A binder for this site on a DUF1697 domain-containing protein from Streptomyces has to match a chemically mixed surface. Positively charged arginines lie among hydrophobic side chains, small polar residues and glycine-containing loops. Covering nonpolar surface is generally favorable, but a polar group that loses its water needs a new partner.

The binding and structures described here come from computer prediction, and nothing is measured experimentally.

Target sequence: MALLRGINLGSRNRLPMGTLRELIGAMGGENVKTLLQSGNAVFDHAEADPALLAEELESRIAAESALTVPCTIRTGADIQRVVERNPFARELAGEVTGVRIDPARLVVTFLSGPIDASRLPELDPERYAPDQFRQGERELYVHCPNGISGSRLVRDLATARLGVTGTSRNWHTVTKIAALTSG

Starting design, a 70-residue helical minibinder: GVEKLFERVVEYAERRDETTAEAIQIEFESLDVKDAEELIKLIKKYIKKNKKDDLKPFLEILEEVLKEAQ

Here is the predicted structure of the unmutated complex.
């Protein structure tokens, strides 16, 4: 699975999803499927190293379209684990008395690297209230009670303000990607 | 409703920062069809009333997202 960052937001950084599918196919990807316009791609590949695949895809995008597009690649097992280990699963299911969260207000931010221990004080729950967040292995789960588009945490992760960058997708998109990787 | 998300679109129309546009798109992708259609209607009205024709490429992306989601 590949997640692209910062494409198709207006007149700049346009990358047609058909072009993305062709580039993945040209690098040896098989059974290539894309979802939405933000650059979510599911494909099979013989190369097991996600970092090598990300570098190759970034290089091909730059050569084809002159765009610098950060690419995040995760395995199907990683995506299944992201869904299985959602730390908000009980609140989503209404299994916490007096607490139910709306899945439309939940984001998974796939991180570019580990959050350095020296940066953890900057990830202060009070600084980002009322947003709530819980760490996964390589991702942050963010609940945005007032809407995803208003989340300062999601925006700070997008700009590397916290010393690490992230690629964010809403929970519904994440579950659709997981369904595509399981078939 | 979609009123707060529309306020973000107005903010984007003034600032043109890509992180705002990205956050709007992430939230838009979580909307049901009825709410997505309502937001698009509000943006079209806003563009016409305020002569924000340069916002049309952003609207076209949202329209493509909605079309694919159906």
């Amino acid at each position: 699975m590949a997640l692209l960052r910062g494409i198709n937001l207006g007149s700049r950084n346009r990358l047609p999803m058909g072009t993305l599918r062709e580039l993945i196919g040209a690098m040896g990807g098989e059974n290539v499927k894309t979802l939405l316009q933000s650059g979510n791609a599911v494909f099979d590949h013989a190369e097991a190293d996600p970092a090598l695949l990300a570098e190759e895809l970034e290089s091909r995008i730059a050569a084809e379209s002159a765009l610098t597009v950060p690419c995040t690649i995760r395995t199907g097992a990683d995506i299944q684990r992201v869904v299985e280990r959602n730390p908000f699963a009980r609140e989503l299911a209404g299994e916490v008395t007096g607490v139910r969260i709306d899945p439309a207000r939940l984001v998974v931010t796939f991180l570019s690297g580990p959050i350095d221990a020296s940066r953890l004080p900057e990830l202060d729950p009070e600084r980002y209230a009322p947003d709530q967040f819980r760490q996964g292995e390589r991702e942050l789960y963010v609940h945005c009670p007032n809407g995803i588009s208003g989340s300062r945490l999601v925006r700070d992760l997008a700009t590397a303000r916290l010393g690490v960058t992230g690629t964010s997708r809403n929970w519904h998109t994440v579950t659709k990607i997981a369904a595509l990787t399981s078939g | 409703g979609v009123e707060k998300l529309f306020e973000r679109v107005v903010e984007y129309a003034e600032r043109r920062d890509e992180t705002t546009a990205e956050a709007i798109q992430i939230e838009f992708e979580s909307l049901d069809v009825k709410d997505a259609e309502e937001l698009i209607k509000l943006i079209k009205k806003y563009i016409k009333k305020n002569k924000k024709d340069d916002l049309k490429p952003f609207l076209e992306i949202l329209e493509e997202v909605l079309k694919e989601a159906q």

Each variant is built on the current lead, the best design so far, and compared with it. Target residues are labelled as such, and all other residues and all mutations belong to the binder.

## Variant 1: E27Y+V65N

With E27Y+V65N, the binder likely ranks far below the starting design. In helix 2, E27 forms a salt bridge with target R105 and hydrogen bonds with target S149 and the backbone of target I148. Tyrosine keeps the bond to target I148 but loses the rest of this polar network. In helix 4, position 65 shifts from target Q37 to target L36. Losing the carboxylate is a plausible cause, although the two mutations are not separated.

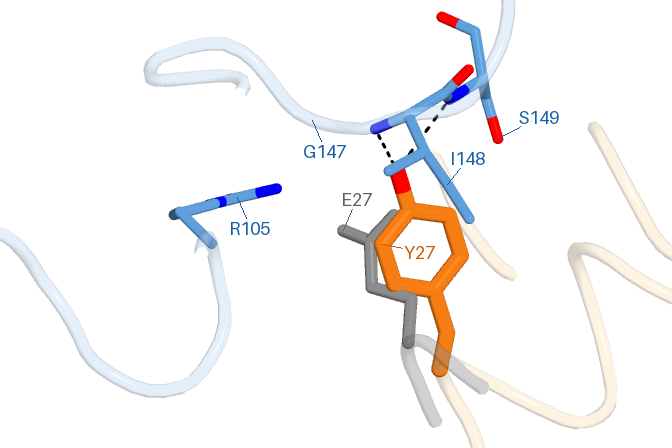
E27Y beside target R105, G147, I148 and S149, with the old side chain in gray, the new one in orange and target residues in blue. Dashes in these pictures mark polar contacts in a single prediction; the text goes by what most predictions agree on, which may be fewer bonds.

## Variant 2: I24F

The predicted binding call for I24F is a loss. I24, in helix 2, only grazes target S149, whereas phenylalanine rests against it. Meanwhile, E27 stops packing on that serine, and E11 loses its salt bridge to target R155. The larger ring may win its contact at the expense of its neighbors.

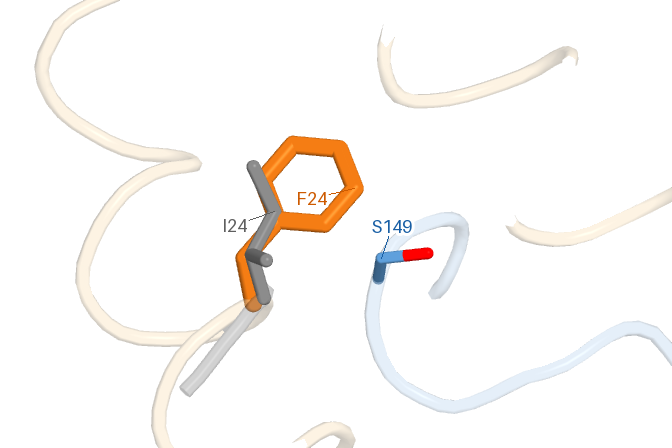
I24F next to target S149.

## Variant 3: K4T+Q25Y

All told, the K4T+Q25Y variant is expected to bind about as well as the current lead. K4 in helix 1 hardly reaches target N146, and threonine makes no lasting contact. In helix 2, Q25 skims the target loops, while tyrosine lies against target L9 and hydrogen bonds to the backbone of target G10. E18 and A21 gain contact with target L9 as E22 loses it, and the rearrangement brings no evident benefit.

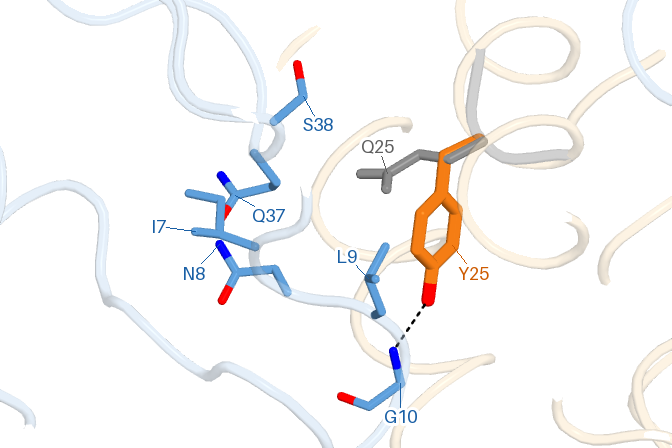
Q25Y among target I7, N8, L9, G10, Q37 and S38.

## Variant 4: P57F

For the P57F variant, the computed strength of binding stays about level. In helix 4, proline touches target G10 and S11, and phenylalanine instead covers target L9 and G10. Q25 and E64 gain packing, but I61 leaves target N8 and R14, and the E11 salt bridge disappears. These changes may cancel out. The starting design remains the current lead.

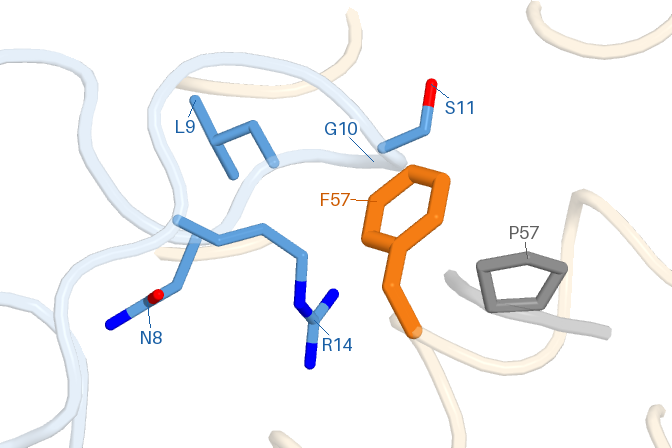
P57F along target N8, L9, G10, S11 and R14.

## Variant 5: A23L

With A23L, the binder is predicted to rank above the current lead. Alanine at this helix 2 position reaches only target S149, whereas leucine extends to target V154 and R155. Target R155 also trades its salt bridge with E11 for one with D17 and gains packing from T19.

An arginine has a nonpolar stem as well as a charged tip. Leucine probably helps by covering that stem and the adjacent valine while leaving the tip free for polar partners. A23L is carried forward.

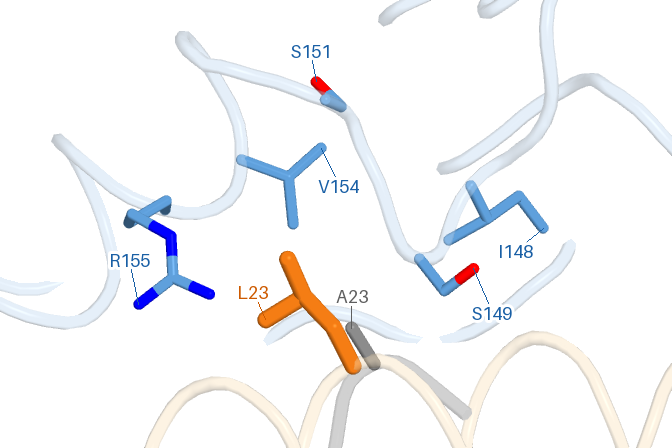
A23L with target I148, S149, S151, V154 and R155.

## Variant 6: T20Q+E27I

The modelled result for T20Q+E27I is a large loss of binding. T20 in helix 2 hydrogen bonds to target R155, but glutamine merely brushes target S149. Isoleucine at 27 still sits against target I148 and S149, yet its side chain can form neither the hydrogen bonds nor the salt bridge of glutamate. The D17 salt bridge goes too. Both mutations remove polar interactions, so either could be responsible.

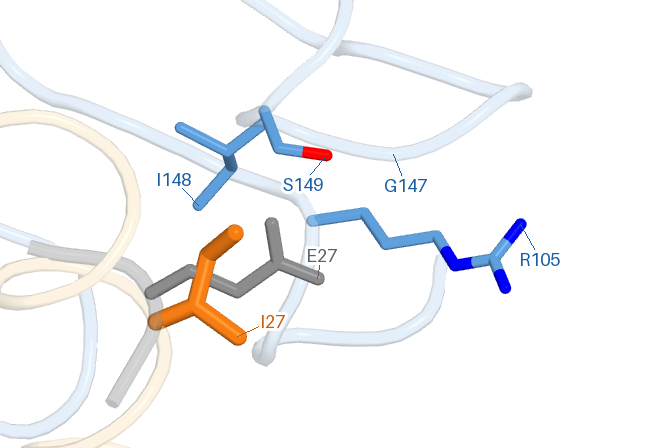
E27I with target R105, G147, I148 and S149.

## Variant 7: L23Y+E29F

Overall, the L23Y+E29F variant is predicted to bind much more weakly. Tyrosine at 23 picks up target I148 but lets go of target R155, as do D17 and T19. Further along helix 2, phenylalanine at 29 preserves packing against target L36 but cannot replace the hydrogen bond from E29 to target S38. The cost may come from disturbing the arginine's surroundings, from that missing bond, or from both.

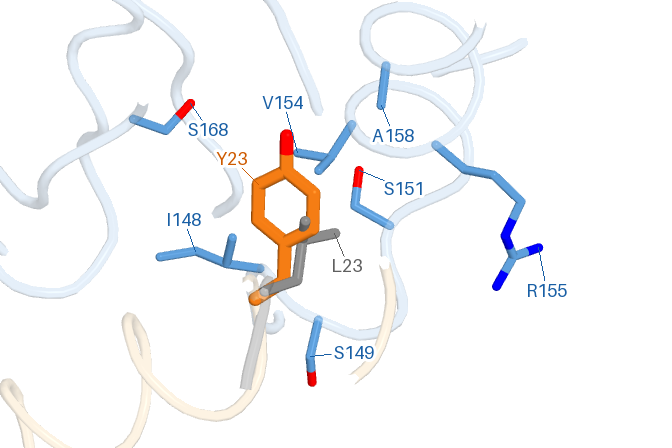
L23Y amid target I148, S149, S151, V154, R155, A158 and S168.

## Variant 8: S30A

For the S30A variant, the expected strength of binding persists. Serine and alanine at this helix 2 position both lie against target A104 and N170, and no other contact changes. The hydroxyl therefore seems to contribute little. The current lead keeps its serine.

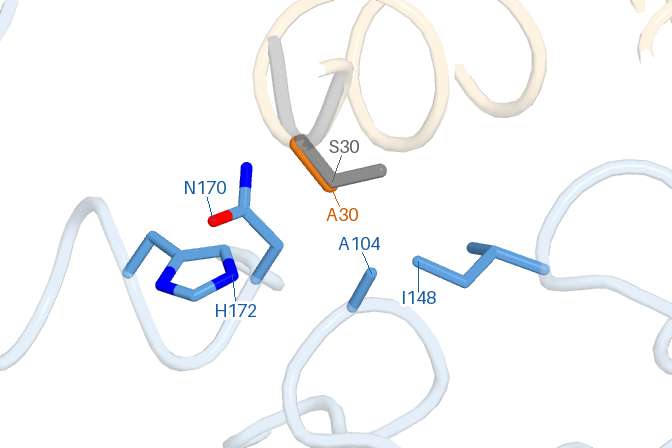
S30A near target A104, I148, N170 and H172.

## Variant 9: E18M+P57F

With E18M+P57F, the binder moves above the current lead in predicted binding. E18, early in helix 2, has no stable contact, whereas methionine lays its flexible, nonpolar chain on target L9. E22 also comes to rest on that leucine. Phenylalanine at 57 touches target L9 and G10, as proline already does in this background.

Better hydrophobic cover for target L9 is a reasonable explanation. P57F alone makes little difference in the starting design, which points toward M18, but E18M is not tested alone and the two may cooperate. Both mutations join A23L in the current lead.

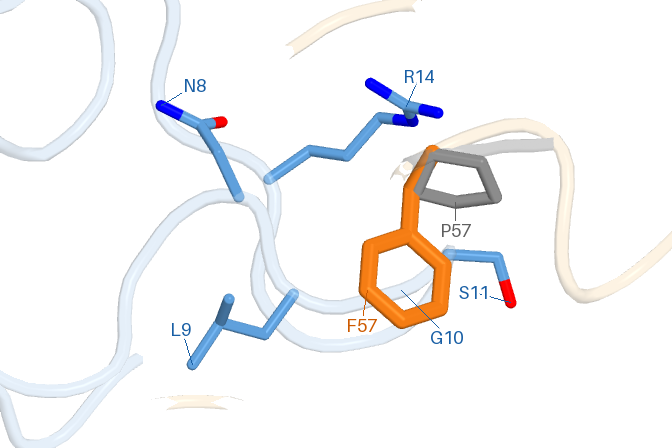
P57F with target N8, L9, G10, S11 and R14.

## Variant 10: E29D+S30G

The computed binding call for E29D+S30G is essentially no change. Aspartate is shorter than glutamate but still meets target L36 and hydrogen bonds to target S38, so either acid appears to serve. Glycine at 30 gives up serine's packing and only skirts target N170 and H172. Neither mutation is kept.

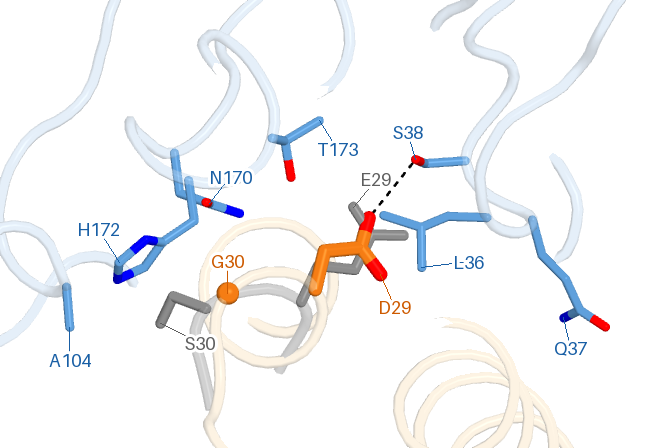
E29D+S30G with target L36, Q37, S38, A104, N170, H172 and T173.

## Variant 11: E27L

All told, the E27L variant is expected to bind far more weakly. Leucine stays against target I148 and S149 but loses the hydrogen bonds to them, the contact with target G147 and the salt bridge to target R105. I26 also slips off target R169.

Here position 27 changes alone. Backbone amides, a serine hydroxyl and an arginine make a natural site for a carboxylate, and a hydrocarbon probably leaves these donors unsatisfied. The same reading fits the variants containing E27Y and E27I.

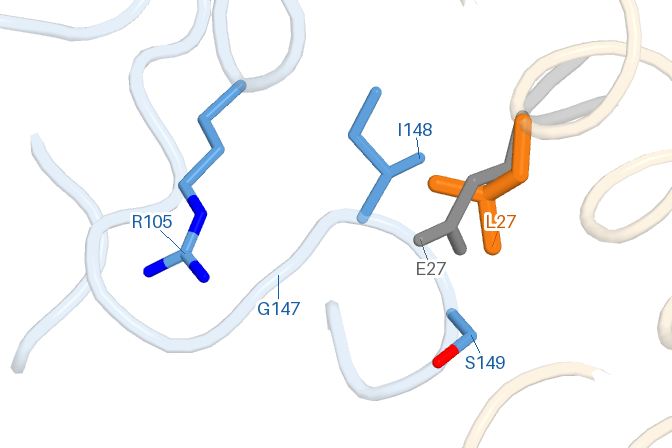
E27L beside target R105, G147, I148 and S149.

## Variant 12: E64R

For the E64R variant, modelled binding holds roughly steady. Both side chains lean on target L36 and Q37 from helix 4, and E68 gains a hydrogen bond to the backbone of target L36. Tolerance of a charge reversal suggests that this contact depends little on the charged tip. The current lead is unchanged.

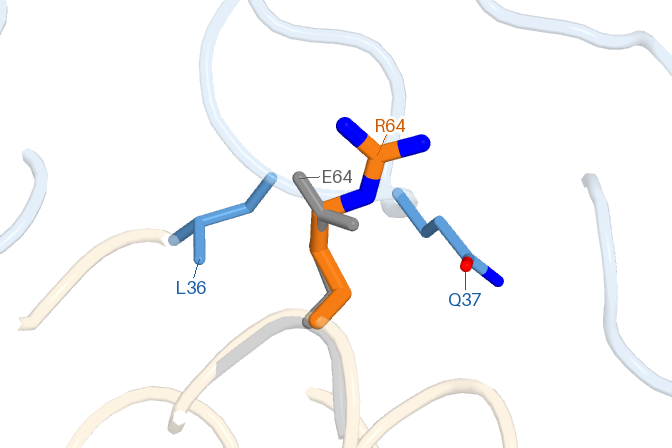
E64R alongside target L36 and Q37.

## Variant 13: A21I+L23I

With A21I+L23I, the binder is predicted to fall far below the current lead. Position 21 in helix 2 touches target L9 before and after. Isoleucine at 23 retains leucine's partners and adds target I148, while E27 loses its packing against target S149. These contacts do not explain so large a drop. Branching close to the backbone may fit poorly at either position.

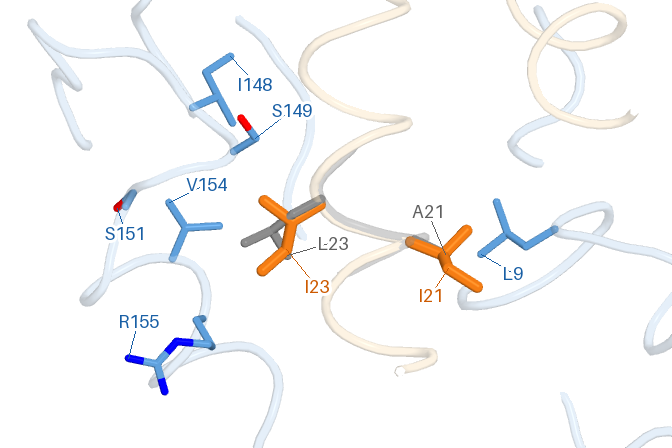
A21I+L23I with target L9, I148, S149, S151, V154 and R155.

## Variant 14: T20V+I61V

The prediction for T20V+I61V is a large loss of binding. Valine resembles threonine in shape but has no hydroxyl, and target R155 loses both its hydrogen bond from position 20 and its salt bridge with D17. In helix 4, I61 makes only glancing contact, whereas valine settles against target N8 and Q37. F57 shifts off target L9, and E60 loses its salt bridge to target R14.

As with T20Q+E27I, the result suggests a role for the threonine hydroxyl, but a second mutation again prevents a firm assignment.

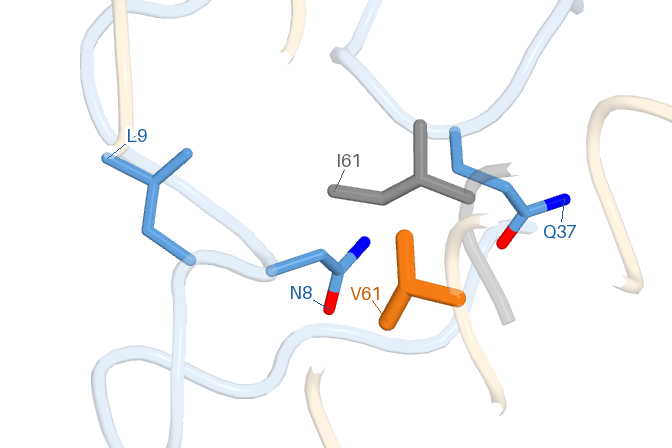
I61V near target N8, L9 and Q37.

## Variant 15: L23E

On balance, the L23E variant is computed to bind more weakly. Glutamate gains a salt bridge to target R155 and a hydrogen bond to the backbone of target G150, but abandons target V154. Binder R15 also ends up near the like charge of target R155. The new polar bonds probably fail to repay the lost hydrophobic packing and the cost of stripping water from a carboxylate.

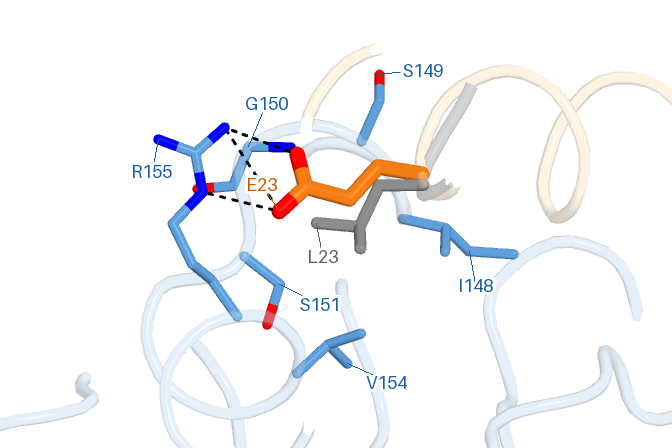
L23E among target I148, S149, G150, S151, V154 and R155.

## Variant 16: I26Y+E68I

For the I26Y+E68I variant, the predicted strength of binding shrinks sharply. I26 in helix 2 nestles among target I148, S168, R169 and N170. Tyrosine keeps only the packing against target S168 and the backbone hydrogen bond to target N170, and E27 loses its salt bridge. In helix 4, isoleucine at 68 gives up glutamate's contacts with target L35 and L36. The ring may be too bulky for position 26, though E68I could share the blame.

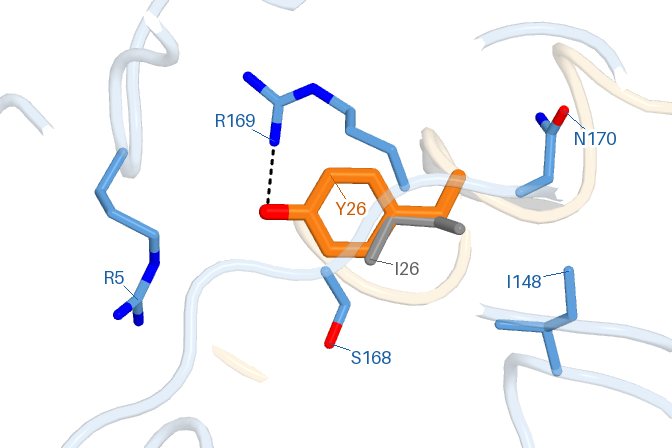
I26Y with target R5, I148, S168, R169 and N170.

## Variant 17: S30G

With S30G, the binder is expected to rank alongside the current lead. Serine's packing against target A104 and N170 fades to a light touch, while Q25 and E29 gain hydrogen bonds to the target backbone. Together with S30A, this suggests that the serine side chain is dispensable. The mutation is not adopted.

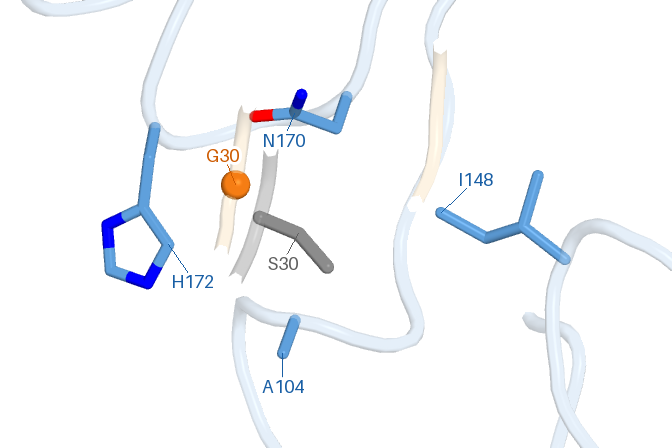
S30G beside target A104, I148, N170 and H172.

## What the target asks of a binder

The best design overall carries E18M+A23L+P57F. It is predicted to bind better than the starting design, and its interface is modelled with confidence.

Final sequence: GVEKLFERVVEYAERRDMTTAELIQIEFESLDVKDAEELIKLIKKYIKKNKKDDLKFFLEILEEVLKEAQ

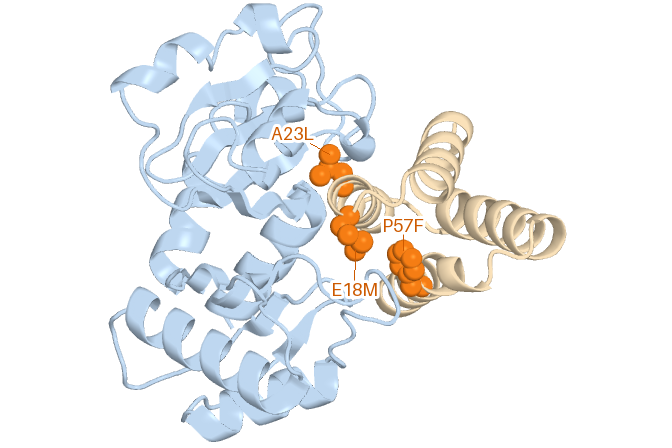
The final complex, with the target in pale blue, the binder in pale orange and the side chains that differ from the start as orange spheres.

The predictions favor an interface carried by helix 2. The clearest preferences are glutamate at 27, pairing with target R105 and hydrogen bonding to target I148 and S149, and leucine at 23, covering target V154 and R155. Paired mutations give less certain support to threonine at 20 for target R155, isoleucine at 26, and nonpolar M18 and F57 around target L9.

There is more freedom elsewhere: either acid at 29, serine, alanine or glycine at 30, and either charge at 64. The predictions argue against hydrophobic replacements at 27, an acid at 23 and phenylalanine at 24. More tentatively, they disfavor aromatic rings at 23, 26 and 29, and isoleucines at 21 and 23 together.